# Designing a minibinder against a DUF1016 protein

A histidine near the start of a helix marks the binding site on this target, a DUF1016 N-terminal domain-containing protein from Bacteroidales. Both helices of a 66-residue minibinder meet it. All structures and binding effects described here are computed, and none is measured.

Target: MTDITQIQKPEYDAILRQAVAVIDRTRAMVATTICSAIGTAHWKIGKLLHDRKVESKHGSGVINRLSYDLTHRYPQMGVSPRNLWDMKKFYERFCDSEPKLRQTVAVFPWGHILTLMRKFGKDDNAILYYAQEIKKVVADEVEAFGKELPTSF

Starting binder: MSEIEELQKEVQEMAEEALDILVEFHDNGEKPSPEEVRKIVKKTVILEIKLNILQFYALFGVFLNS

Folding the sequences together gives this model.
Amino acid sequence: MTDITQIQKPEYDAILRQAVAVIDRTRAMVATTICSAIGTAHWKIGKLLHDRKVESKHGSGVINRLSYDLTHRYPQMGVSPRNLWDMKKFYERFCDSEPKLRQTVAVFPWGHILTLMRKFGKDDNAILYYAQEIKKVVADEVEAFGKELPTSF
Amino acid sequence: MSEIEELQKEVQEMAEEALDILVEFHDNGEKPSPEEVRKIVKKTVILEIKLNILQFYALFGVFLNS
Repeated sequence: MTDITQIQKPEYDAILRQAVAVIDRTRAMVATTICSAIGTAHWKIGKLLHDRKVESKHGSGVINRLSYDLTHRYPQMGVSPRNLWDMKKFYERFCDSEPKLRQTVAVFPWGHILTLMRKFGKDDNAILYYAQEIKKVVADEVEAFGKELPTSF
Repeated sequence: MSEIEELQKEVQEMAEEALDILVEFHDNGEKPSPEEVRKIVKKTVILEIKLNILQFYALFGVFLNS
């Protein structure tokens, strides 16, 4: 009743529903893009560390120095020495995998792919099976996220 | 350790707990249905999506709530 007094309620409700739908889809698209970009960054950094033969022994000087320099430039990127080492292991584990598996994991939620890798080892079939279902959940929940703002962690 | 890395660690620990359930099925030669897999991982996936959104805000200097 506090809106434009000359608009009928059914017409206003239709306008509101359509505006909400546009905003919800926009939020879902942004969330999808963000998750994909962050997942891709882990793969690309891992590839860089692999291709340049960066090796870590007891928290190697190269990885530690890289972590220090990156953290100063991007304080909240999550580039600890452990994370950088894990990115290298992630890339090395999957870089020669079948295209379907490699494409599935290359944009994957970081904590989940690390866990799949640790728990299932070399079992590509098991990893692919579970990763495909996790990817479906990501797609569903990103869409649902567009409709509902997170209220807590 | 940054606030983001603390959250990453928490998400990873929760993912490990969820995936341990799947590992138990696998070790027993069992295969949970696709729906059962999705139910087991749903909560931890939601948390990691939220973490990714927070990382995005942090990359552009948006203040994280503490």

That histidine, His112, initially touches binder Ala15 and Val45 and hydrogen-bonds to binder Thr44 and Glu48. Each variant is made from, and compared with, the incumbent: the best design so far.

## A15V, E16K, V45L

Q: Tighter or looser binding after A15V, E16K and V45L?

A: Looser, as predicted, so the starting design stays. Val15 and Leu45 both touch more of the target, but Lys16 replaces a salt bridge to target Arg118 with a like-charge pairing. Repulsion may outweigh the added packing.

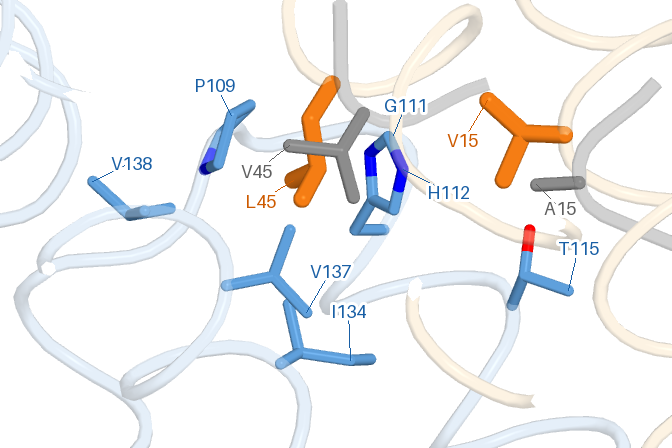
V45L and A15V near target His112, Thr115 and Val137, with old side chains gray, new ones orange and target residues blue. These views use one predicted model apiece and draw its polar contacts as dashes; the text counts only contacts that most of the models share.

## E16Y, V45I, L51V

Q: Is the E16Y, V45I, L51V variant a downgrade from the incumbent?

A: No, a predicted lateral move, and it is not kept. Tyr16 trades the salt bridge with target Arg118 for packing, while Ile45 additionally reaches target Ile134 and Glu141. Position 51 stays off the interface. Gains and losses may cancel.

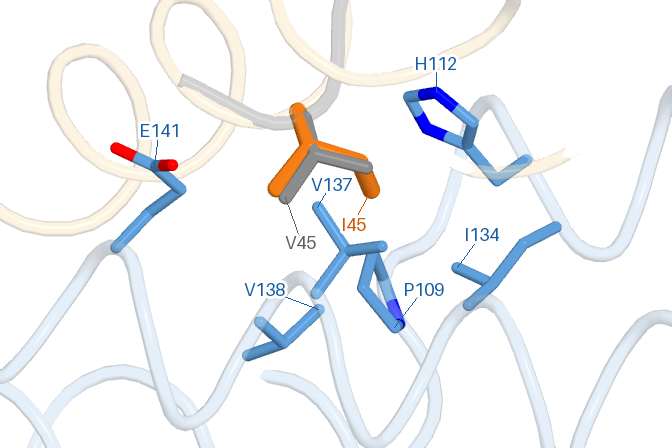
V45I among target His112, Ile134, Val138 and Glu141.

## L22M

Q: Verdict on L22M?

A: Neutral in the prediction, so leucine stays. Either side chain rests on target Tyr130 from the first helix, suggesting that this spot tolerates similarly sized hydrophobic residues.

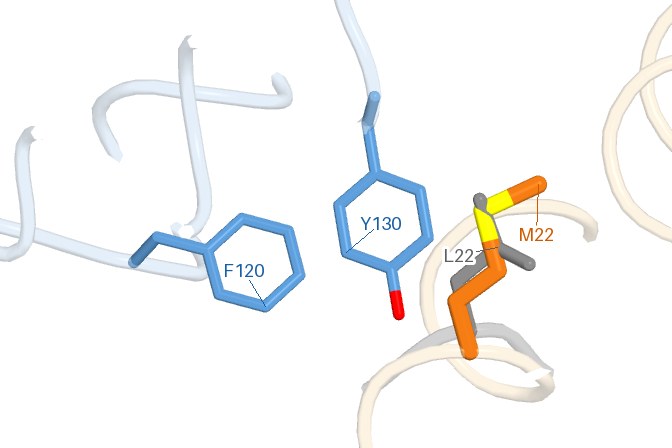
L22M beside target Phe120 and Tyr130.

## I4Y, I46Y, K50M

Q: Tighter or looser after I4Y, I46Y and K50M?

A: Modelled binding is looser. Tyr4 adds a backbone hydrogen bond with target Gln76. In the second helix, positions 46 and 50 leave target Glu141 and Pro150 for Phe145, and binder Arg38 loses its salt bridge to target Glu133. No single mutation can be blamed.

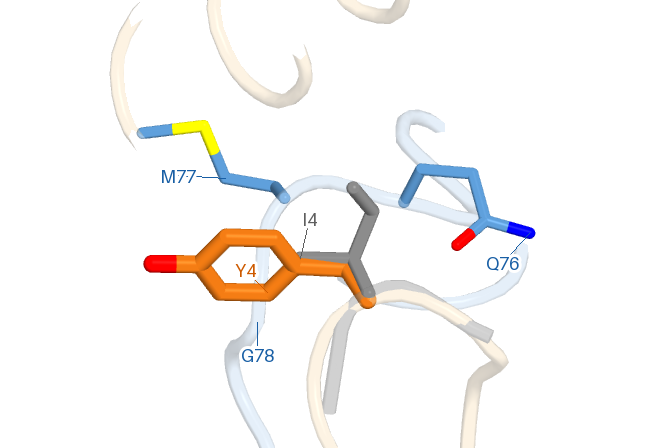
I4Y beside target Gln76, Met77 and Gly78.

## E48D, F56W, L59F

Q: Should E48D with F56W and L59F be considered a downgrade?

A: Yes, a predicted downgrade. Glu48 hydrogen-bonds to the backbone of target Trp110, Gly111 and His112, at a helix start where negative charge is generally welcome. The shorter Asp48 loses Trp110. That may cost more than Trp56 and Phe59 gain by reaching target Ile38 and Tyr74.

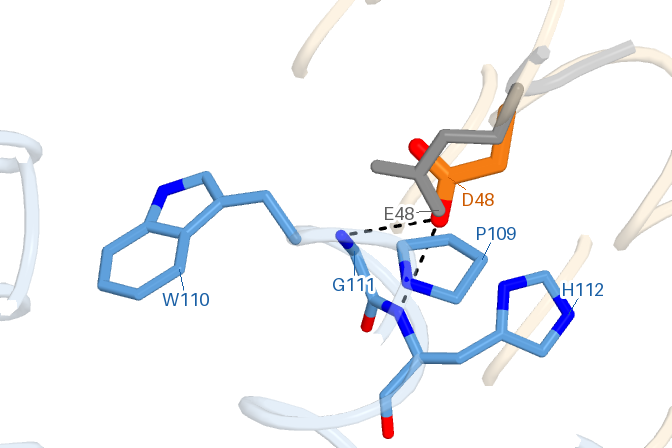
E48D at target Pro109, Trp110, Gly111 and His112.

## L7V, I49L, K50S

Q: Verdict on L7V, I49L and K50S?

A: Computed to be detrimental. Leu49 keeps target Cys35 but exchanges Glu141 and Val142 for Val138 and Phe145. Ser50 gives up target Pro150 and only grazes Phe145. Position 7 has no lasting target contact, so the altered fit of the second helix is a plausible cause.

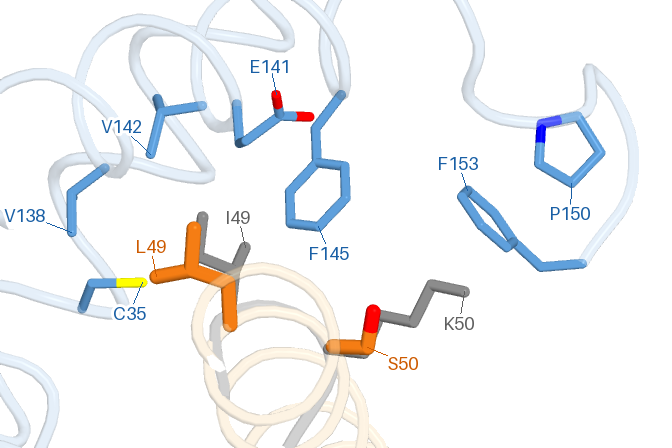
I49L and K50S near target Cys35, Val142, Phe145 and Pro150.

## E5P, P34L, A58L

Q: Tighter or looser after E5P, P34L and A58L?

A: Looser binding is expected. Position 34 shifts from target Glu133 to Lys136, Leu58 keeps target Gln76, and binder Glu48 loses its bond to the backbone of target His112. Pro5, which merely brushes the target, might also disturb the first helix.

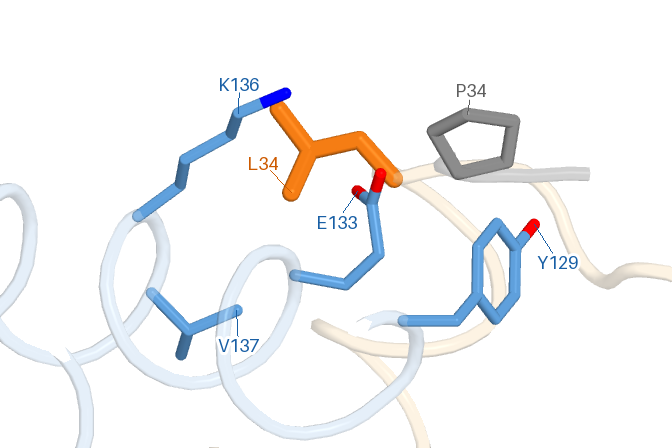
P34L near target Glu133 and Lys136.

## V23A, L64F, N65H

Q: Is the V23A, L64F, N65H variant a downgrade?

A: No, a predicted upgrade, and the new incumbent. Ala23 retains target Phe120 but lets go of Lys119, while tail positions 64 and 65 have no persistent target contact before or after. The contacts do not explain the gain.

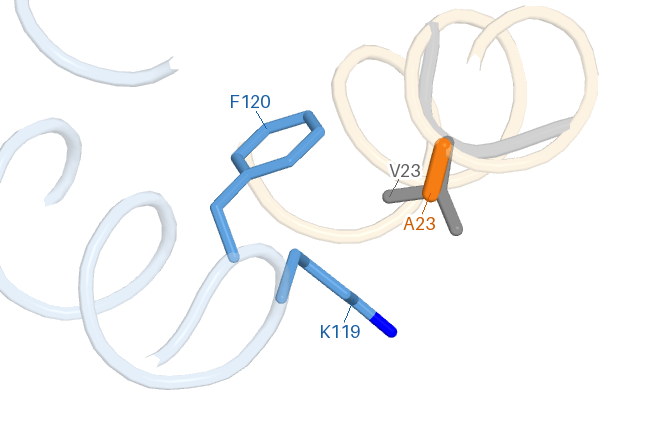
V23A beside target Lys119 and Phe120.

## P32I, T44N, L59F

Q: Verdict on P32I, T44N and L59F?

A: Strongly detrimental in the prediction. In the loop between the helices, Ile32 loses proline's packing against target Tyr130. Asn44 loses threonine's hydrogen bond to target His112, while Phe59 keeps target Met77. Either loss could matter, as could a more flexible loop.

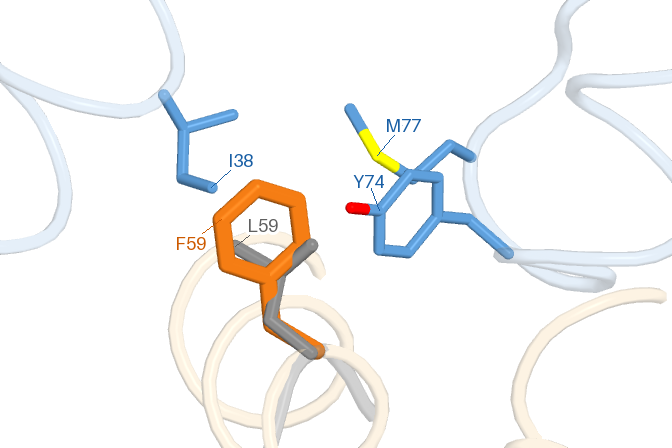
L59F near target Ile38, Tyr74 and Met77.

## I49R

Q: Tighter or looser after I49R?

A: Far looser, by prediction. Arg49 touches target Glu141 and Phe145 but abandons Cys35 and Val142, and forms no salt bridge. A long, charged side chain probably fits this largely hydrophobic patch poorly.

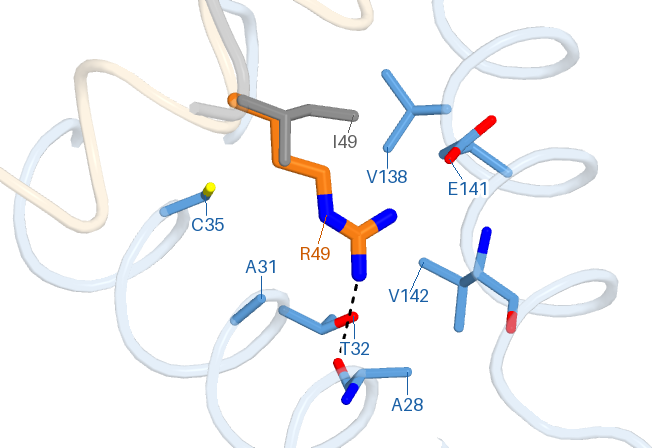
I49R among target Cys35, Val138, Glu141 and Val142.

## R38Y, L59M, F63P

Q: Should R38Y with L59M and F63P count as a downgrade?

A: No, a computed upgrade, and all three carry forward. Tyr38 gives up the salt bridge to target Glu133 but removes a positive charge near Lys136, lies against Val137 and Asp140, and hydrogen-bonds to Glu141. Met59 adds target Ile38, while Pro63 stays off the interface. The credit cannot be divided here.

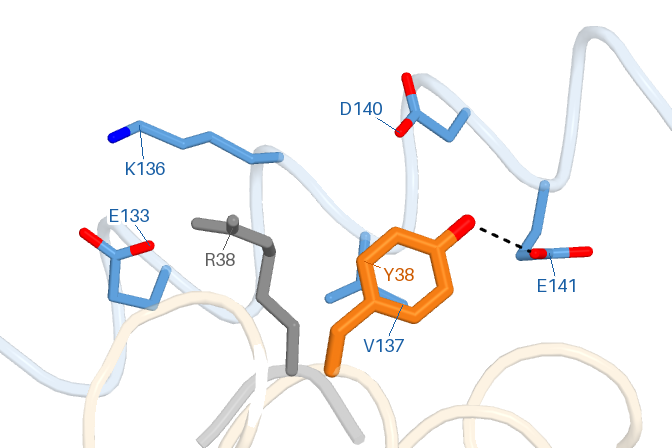
R38Y near target Glu133, Lys136, Val137, Asp140 and Glu141.

## L19F, L22I, K31Q

Q: Verdict on L19F, L22I and K31Q?

A: Neutral as modelled, so the incumbent stays. Phe19 spreads beyond target Thr115 and Leu116 to Lys119, Phe120, Tyr130 and Ile134, while positions 22 and 31 keep their partners. Hydrogen bonds to target Asp123 and His112 disappear elsewhere, perhaps offsetting the extra packing.

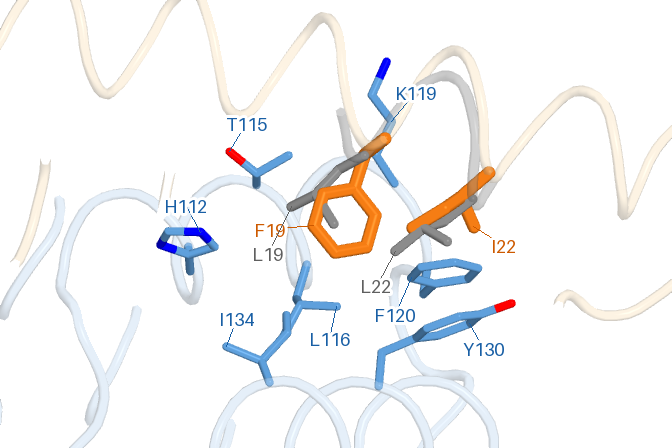
L19F and L22I among target Leu116, Phe120, Tyr130 and Ile134.

## N52S

Q: Tighter or looser after N52S?

A: Predicted binding is looser. Ser52 still touches target Cys35 and Ile38, but further along the helix, binder Val45 loses packing and Glu48 a hydrogen bond, both with target His112. The smaller side chain may let the helix settle differently.

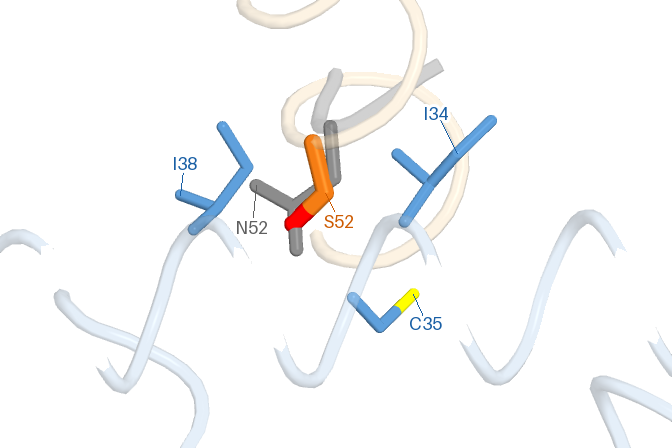
N52S beside target Ile34, Cys35 and Ile38.

## M1V, L22V, Y38A

Q: Is the M1V, L22V, Y38A variant a downgrade?

A: Yes, a modelled downgrade. Ala38 loses target Asp140 and the hydrogen bond to Glu141, and scarcely reaches Val137. Val22 keeps target Tyr130 and position 1 remains unengaged, making the missing tyrosine the likeliest cause.

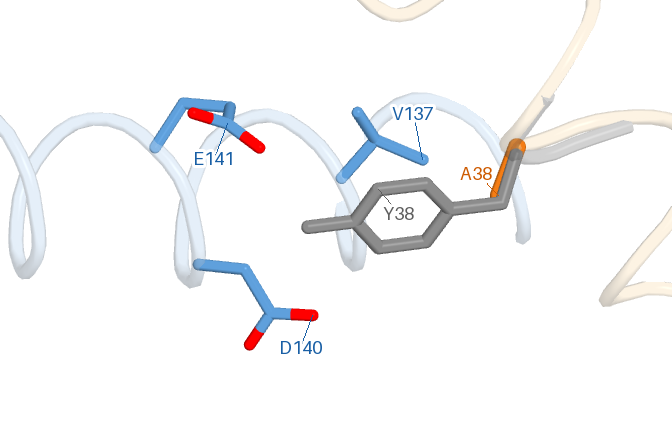
Y38A beside target Val137, Asp140 and Glu141.

## P32Y

Q: Verdict on P32Y?

A: Predicted to be strongly detrimental. Pro32 rests on target Tyr130 and makes a backbone hydrogen bond to Tyr129. The variant cannot be placed reliably, so its contacts are unknown. Together with the P32I variant, this suggests that proline's rigid ring shapes the loop.

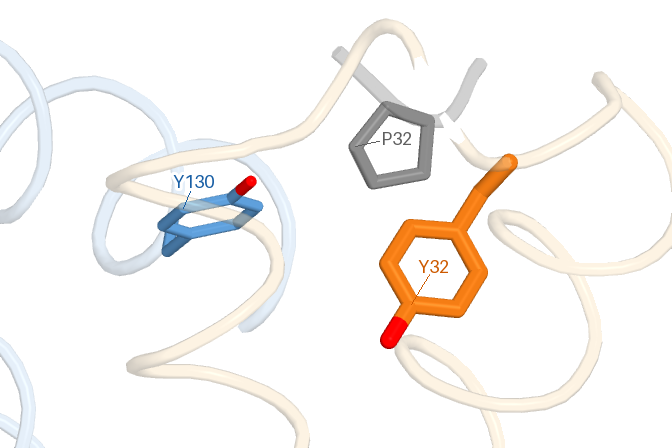
P32Y near target Tyr130, with the variant laid onto the incumbent's pose.

## A15V

Q: Tighter or looser after A15V alone?

A: Tighter in the prediction, and it is kept. The incumbent's Ala15 only skims the target, whereas Val15 sits against target His112 and Thr115, probably filling a small gap. Binder Gln12 also gains a hydrogen bond to the backbone of target Gly111. The earlier setback involving A15V therefore probably reflects E16K or V45L, although the surrounding sequence differs.

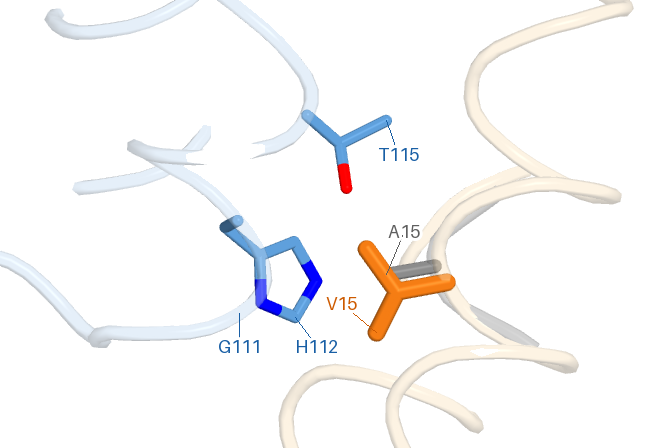
A15V beside target Gly111, His112 and Thr115.

## What this target wants

The best design carries A15V, V23A, R38Y, L59M, F63P, L64F and N65H. It is predicted to bind far better than the start, with a confidently modelled interface.

Final binder: MSEIEELQKEVQEMVEEALDILAEFHDNGEKPSPEEVYKIVKKTVILEIKLNILQFYAMFGVPFHS

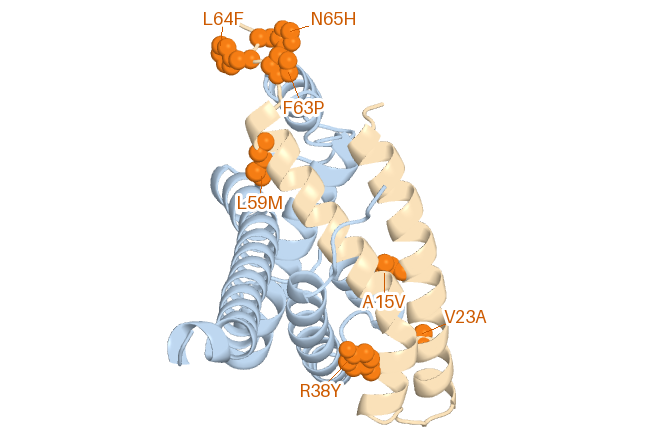
The final complex, with the target pale blue, the binder pale orange and side chains that differ from the start as orange spheres.

The predictions favor surrounding target His112 with compact hydrophobic residues at binder positions 15 and 45, a hydrogen-bonding threonine at 44, and a glutamate at 48 long enough to reach the target backbone. Against target Cys35, they favor binder Ile49 and Asn52. They also favor proline at binder position 32 and, less certainly, tyrosine at 38. Single mutations support the choices at 15, 32, 49 and 52; the rest are inferred from combined changes.

The predictions argue against replacing the loop proline, putting arginine at 49 or shrinking 52 to serine, and probably against a positive charge facing target Arg118. Added bulk appears useful where it fills a gap while preserving the hydrogen bonds around target His112.